# Minibinder design against a DUF1902 protein

The target was a DUF1902 domain-containing protein from Bacteria candidate phyla.

Target sequence: MVKKDTKIILALRKKFPGRISVLVRKTQNGYMAEIIGPEICRGGFTQASSFSELIAQVNDCVQTILEIPEQYSSSMPQYMPPLSLAQELNEFPRLEFKGSVQFSINKEYACV

Starting binder: SNKTLIIGFKISKKGLRVVRAEASNGEKLKITIKERRSGNTARWRIIVVDEDGRKFYIRLPAHFPEDEDPDEEEEAFFVINA

Modelled complex:
């Protein structure tokens, strides 16, 4: 069982591109995001009330697009924006923002 | 892009309802919605399929405080340049 799940997890992790491009826009009530690339992840949309929550929603959106079974969700890589941007947007919640943000992962997943 | 989609939702404790599903070229859109609830949270996975079979994915979370008015609604609109 453990070795079979490991093979499945590794195969699923190979689906994830190393970077995604996310168009992020500050809205009146929070943030909206559109995944604009690469093509395999394109066409995902979400929103959240804070930028930190938006990061979680973008990751859920990618896993939805890639058809990741929920039982393996916690074993998948997580996309993160540049840390300085995340800090700025969380610190200044009224700051207007619209831009393309590169989210990146480390494909080597050593710890959950 | 050669068309624009406008997808609108109303969100409350009672659930999610589609209030707008339009394409600039007049085509019909197919919308599939899956809901998951846990405690005071809900999340919806929405798949929008155009007449060419192209899929667009929307993820909507919601948190409803225990004392939230079940008739209180919030809106979410998505403009998709396809």
């Amino acid at each position: 069982m453990v070795k079979k799940d490991t093979k499945i997890i590794l195969a699923l992790r190979k689906k994830f591109p190393g970077r995604i491009s996310v168009l992020v826009r500050k809205t009146q009530n929070g943030y909206m995001a559109e995944i604009i690339g690469p093509e395999i992840c394109r066409g995902g949309f979400t929103q959240a009330s804070s930028f930190s929550e938006l990061i979680a929603q973008v990751n859920d959106c990618v896993q939805t697009i890639l058809e990741i079974p929920e039982q393996y969700s916690s074993s998948m890589p997580q996309y993160m924006p540049p840390l300085s941007l995340a800090q700025e947007l969380n610190e200044f919640p009224r700051l207007e923002f619209k831009g393309s943000v590169q989210f990146s992962i480390n494909k080597e997943y050593a710890c959950v | 892009s050669n068309k624009t989609l406008i997808i609108g939702f109303k969100i409350s404790k009672k659930g999610l309802r589609v209030v707008r599903a339009e394409a600039s070229n007049g085509e019909k859109l197919k919308i599939t919605i899956k809901e998951r609830r846990s405690g005071n949270t809900a999340r919806w996975r929405i798949i929008v399929v155009d007449e060419d079979g192209r899929k667009f994915y929307i993820r909507l979370p919601a948190h409803f405080p225990e004392d939230e008015d079940p008739d209180e609604e919030e809106e979410a609109f998505f403009v998709i340049n396809a």

All structures and binding changes were predicted computationally, and none was checked by experiment.

## Design 1: R59D + F78I + I80F

In the starting binder, the first reference, strand residue Arg59 hydrogen-bonded through its backbone to target Phe45 and Thr46, formed a salt bridge with Asp60 and lay against Cys61 and Thr64. On another binder strand, Phe78 covered target Met32, Phe45 and Thr46, and Ile80 met Phe45.

The model output was impaired binding, with no reliable placement of the binder. Repulsion from target Asp60 or disturbed hydrophobic packing could have contributed, but the mutations were not separated.

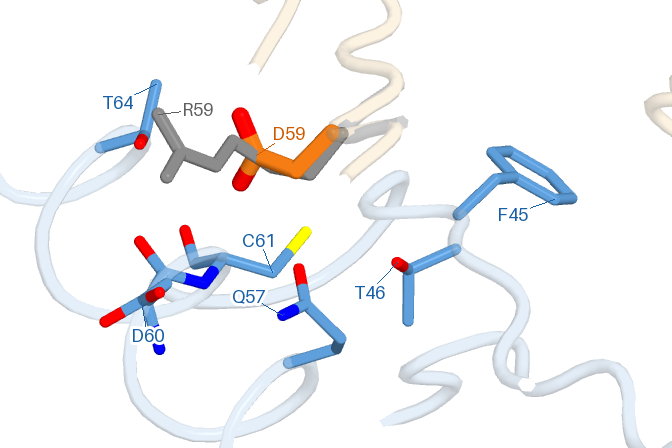
R59D laid onto the reference pose near target Phe45, Asp60 and Thr64, with the old side chain gray, the new one orange and target residues blue. Dashes in these pictures mark polar contacts in a single prediction; the text counts only contacts that most of the models share.

## Design 2: Y57I

Binder Tyr57 paired its backbone with target strand residues Gly43 and Phe45 and rested against helical Ile65. Y57I was expected to weaken binding, and the complex became uncertain. Branched isoleucine probably could not replace the broad aromatic surface.

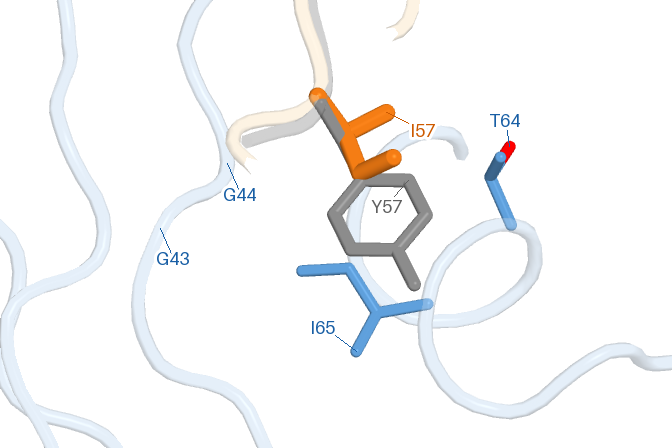
Y57I beside target Gly43, Gly44, Thr64 and Ile65.

## Design 3: R54T

Binder Arg54 sat near another positive charge, Arg42 in a target loop. In this binder, R54T was predicted to leave binding about the same. Thr54 made no lasting target contact, suggesting that the repulsion had cost little. The reference was retained.

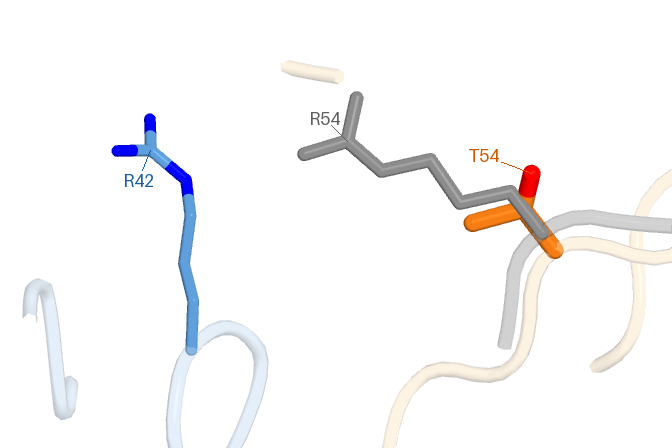
R54T near target Arg42.

## Design 4: F56L + A76S + F78V

Binder Phe56 grazed target Gly43 and Phe45, Ala76 grazed Gln47, and Phe78 covered Met32, Phe45 and Thr46. The model indicated impaired binding and gave no dependable pose. Two smaller side chains may have left hydrophobic surface uncovered, although the serine could also have been responsible.

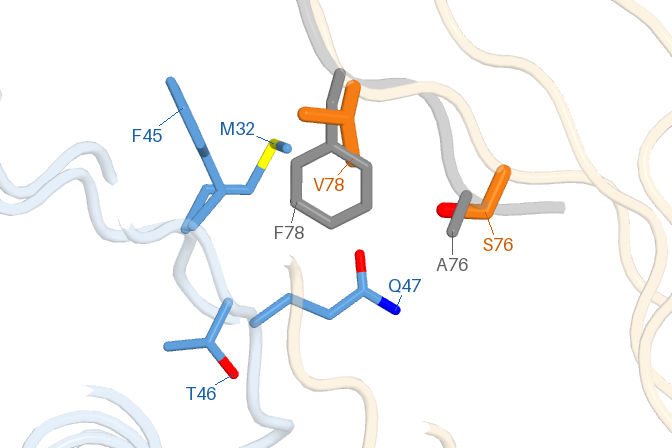
F78V and A76S laid onto the reference pose near target Met32, Phe45, Thr46 and Gln47.

## Design 5: Y57W

Binder Tyr57 combined strand pairing with a contact to target Ile65. Y57W was expected to improve binding and became the reference. Trp57 kept those interactions and added packing against target Gly43. Glycine leaves its backbone exposed, which probably suited the larger flat ring.

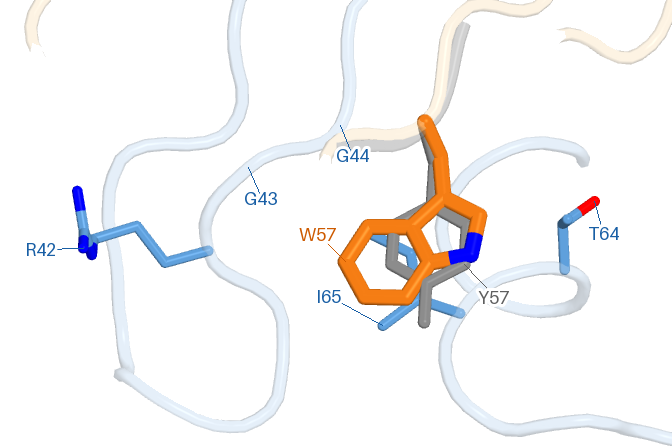
Y57W beside target Arg42, Gly43, Gly44, Thr64 and Ile65.

## Design 6: F77V

Binder Phe77, next to Phe78 on its strand, only brushed target Met32. Here, F77V boosted predicted binding greatly and was carried forward. Val77 made the same marginal contact, so the interface did not explain the gain. Valine's preference for strands may have helped the binder's own fold.

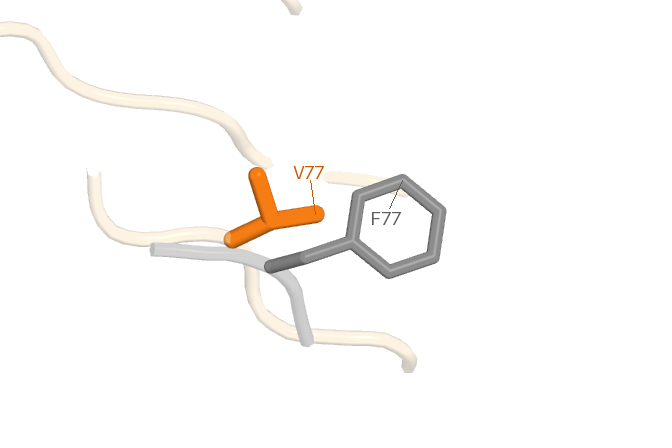
F77V, with no target residue close enough to be drawn.

## Design 7: R45A + L60M + A76G

Binder Arg45 lay against Thr64 on the target helix, Leu60 rested on target Gln47, and Ala76 grazed that same glutamine. The model output was severely impaired binding.

Ala45 scarcely reached target Thr64, Met60 only brushed Gln47 and Gln57, and Gly76 lost contact. Binder Arg36 gained a hydrogen bond to the backbone of target Ile68. Looser packing at all three sites was a plausible cause, with no single mutation implicated.

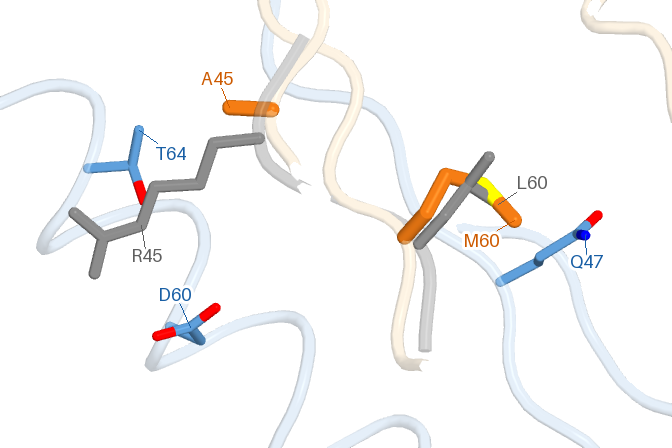
R45A and L60M near target Gln47, Asp60 and Thr64.

## Design 8: W57M

Binder Trp57 lay against target Gly43 and Ile65 while pairing with the target strand. W57M was expected to weaken binding sharply, and the binder could not be placed with confidence. Together with Y57I, this suggested that the site needed an aromatic ring as well as hydrophobicity.

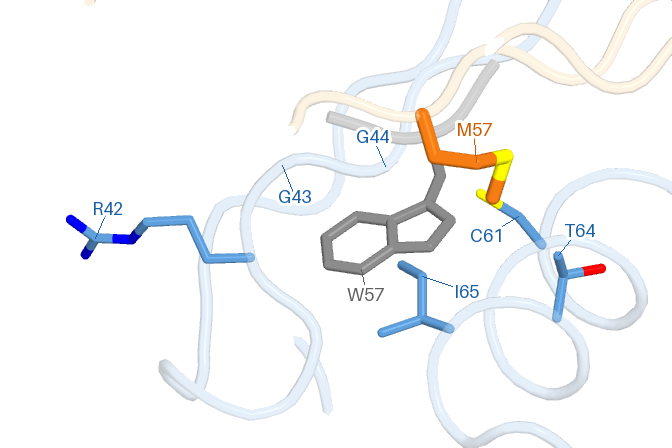
W57M amid target Arg42, Gly43, Gly44, Cys61, Thr64 and Ile65.

## Design 9: R36L

Binder strand residue Arg36 formed a salt bridge with target Glu70. In this binder, R36L greatly reduced predicted binding. Leu36 made no persistent target contact. A hydrophobic side chain may have suited this polar site poorly, so the result did not establish that the salt bridge was essential.

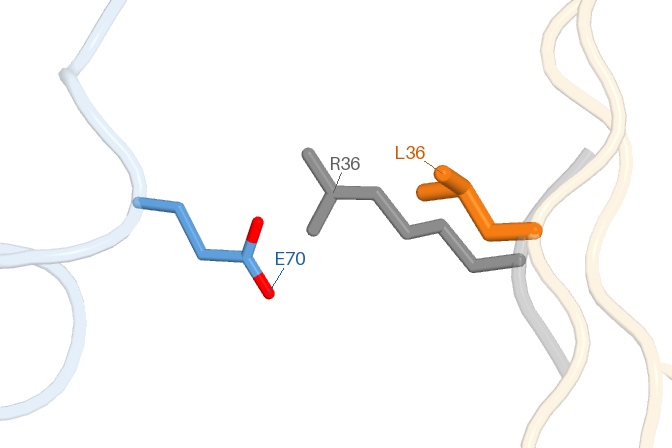
R36L near target Glu70.

## Design 10: A76S

Binder Ala76 made only light contact with target Gln47. The model returned severely impaired binding for A76S, without a trustworthy pose. So slight a contact did not explain the loss, though a hydroxyl may have been hard to accommodate there. This mutation could also have contributed to the result of design 4.

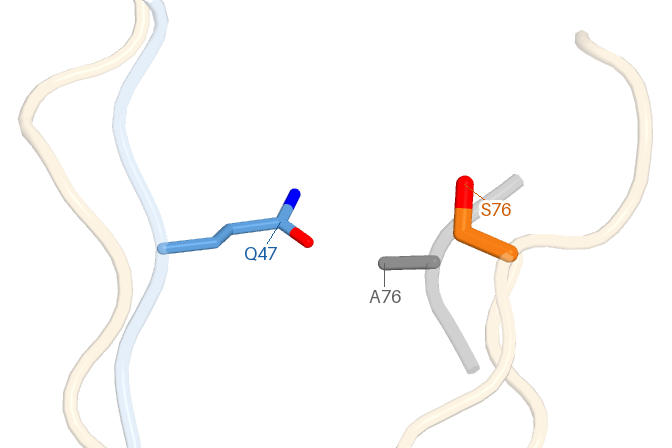
A76S laid onto the reference pose near target Gln47.

## Design 11: L60G

Binder Leu60 rested on target Gln47. L60G was expected to weaken binding substantially, and no convincing complex emerged. Glycine removed the side chain and probably loosened the strand that paired with the target.

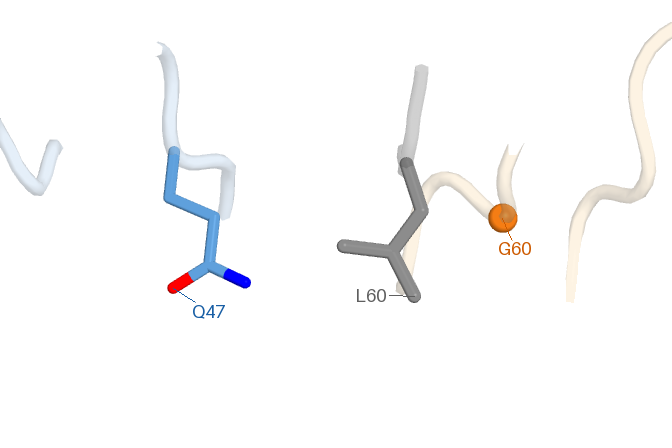
L60G beside target Gln47.

## Design 12: R36S + R43I + F56M

In the current reference, binder Arg36 and Arg43 formed salt bridges with target Glu70 and Asp60, respectively, and Phe56 lay against target Phe45. Together, the mutations greatly reduced predicted binding.

Met56 kept its contact, but Ser36 and Ile43 made none consistently, and binder Arg59 lost its packing against target Cys61 and Thr64. A weaker hold on the acidic, helical side of the site was a possible cause, though individual effects were unresolved.

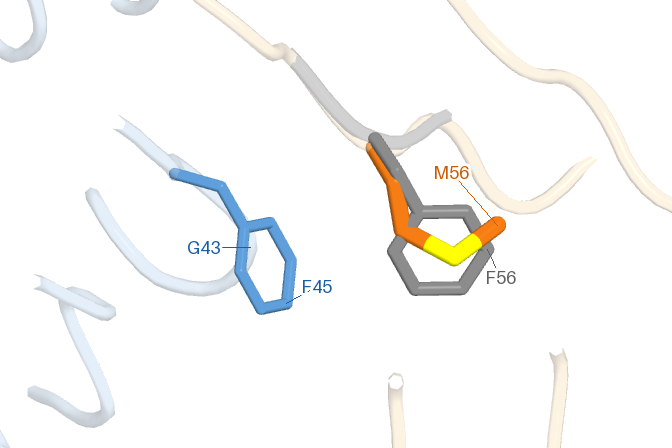
F56M beside target Gly43 and Phe45.

## Design 13: R45A

Binder Arg45 lay along target Thr64. The model output for R45A was impaired binding, though less severely than in design 7.

Ala45 hardly reached the threonine. Binder Leu60 gained a backbone hydrogen bond to target Gln57 but lost its packing on Gln47, and binder Pro61 no longer rested on Gln57. The long arginine probably helped seat the binder against the helix.

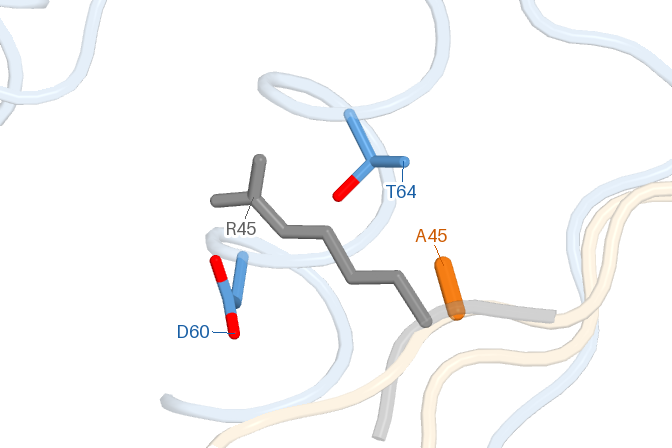
R45A near target Asp60 and Thr64.

## Design 14: P61K

Binder Pro61, on the pairing strand, rested against Gln57 of the target helix. P61K was expected to improve binding greatly and became the reference. Lys61 formed a salt bridge with target Glu53. Reaching this acidic residue likely helped, and removing proline may also have eased the strand's geometry.

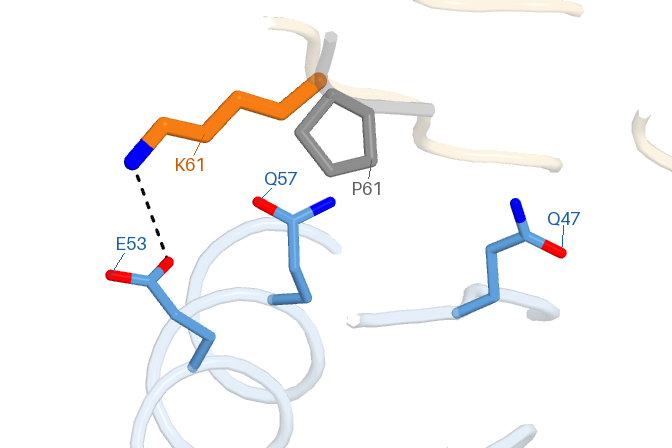
P61K near target Gln47, Glu53 and Gln57.

## Design 15: R59V + H63K + V79E

Besides its backbone bonds, binder Arg59 lay against target Asp60, Cys61 and Thr64, with a salt bridge to Asp60 and a hydrogen bond to Thr64. Binder His63 had no regular target contact, and Val79 grazed target Phe45. The combination boosted predicted binding, and all three mutations were kept.

Val59 preserved the backbone bonds and packing, and added a backbone hydrogen bond to target Gln57. Binder Arg45 took over the polar interactions with Asp60 and Thr64. Lys63 remained out of contact, and Glu79 still only grazed Phe45.

Elsewhere, binder Arg36 gained packing against target Glu70, Arg54 moved clear of target Arg42, and Phe56 lost its packing on target Phe45. Sharing the work between a compact valine and a nearby arginine may have helped, but no mutation was tested alone.

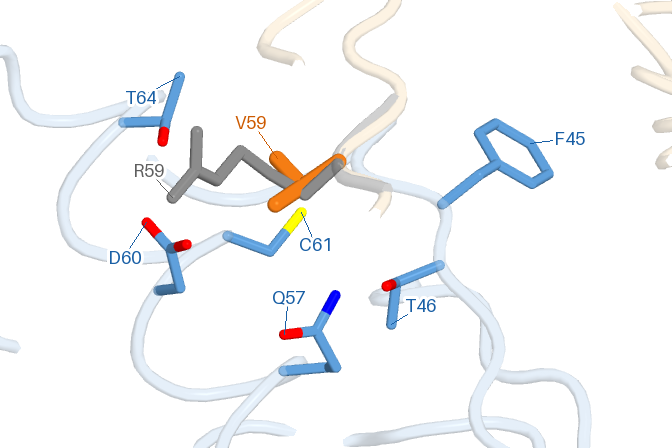
R59V amid target Phe45, Thr46, Gln57, Asp60, Cys61 and Thr64.

## Design 16: R36E

Binder Arg36 lay against target Glu70 and formed a salt bridge with it. The model indicated essentially unaltered binding for R36E, so the reference stood.

Glu36 placed a like charge near Glu70. Binder Arg43 gained a salt bridge with target Asp60, while Arg54 again approached target Arg42. The new bridge may have compensated, and a positive charge at position 36 appeared dispensable in this background.

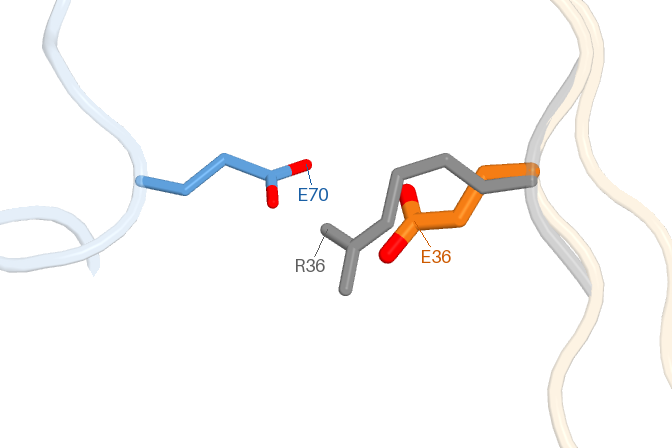
R36E near target Glu70.

## Final design and what the predictions favored

Design 15 was the best overall, carrying Y57W + R59V + P61K + H63K + F77V + V79E. Its modelled interface was confident, and its predicted binding was far better than that of the starting binder.

Final binder: SNKTLIIGFKISKKGLRVVRAEASNGEKLKITIKERRSGNTARWRIIVVDEDGRKFWIVLKAKFPEDEDPDEEEEAVFEINA

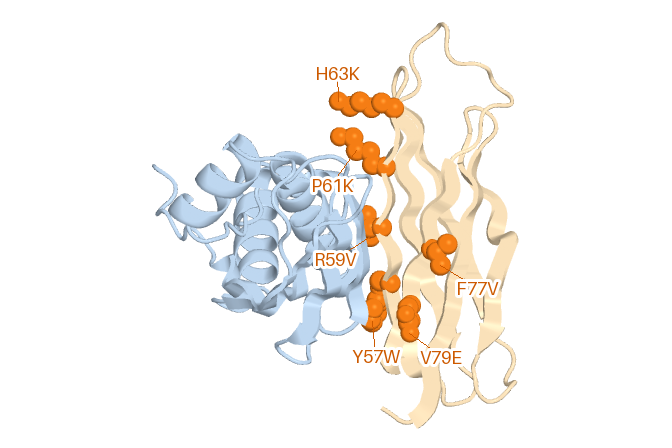
The final complex, with the target pale blue, the binder pale orange and side chains that differ from the start as orange spheres.

The predictions favored a binder strand paired with target Gly43 and Phe45 through positions 57 and 59. Position 57 needed an aromatic ring, preferably tryptophan, against target Ile65. Valine served at 59 alongside binder Arg45, which engaged target Asp60, Thr64 and Glu70. Lysine at 61 was favored for reaching target Glu53.

Binder Leu60 covered target Gln47, while Phe78 and Ile80 covered the surface around target Phe45, although those two were never changed alone. Valine at 77 and alanine at 76 were preferred despite making little contact.

The substitutions to avoid were isoleucine or methionine at binder position 57, alanine at 45, glycine at 60, serine at 76 and leucine at 36. Reversing the charge at 36 in the final design, or removing it at 54 in the starting one, made little predicted difference.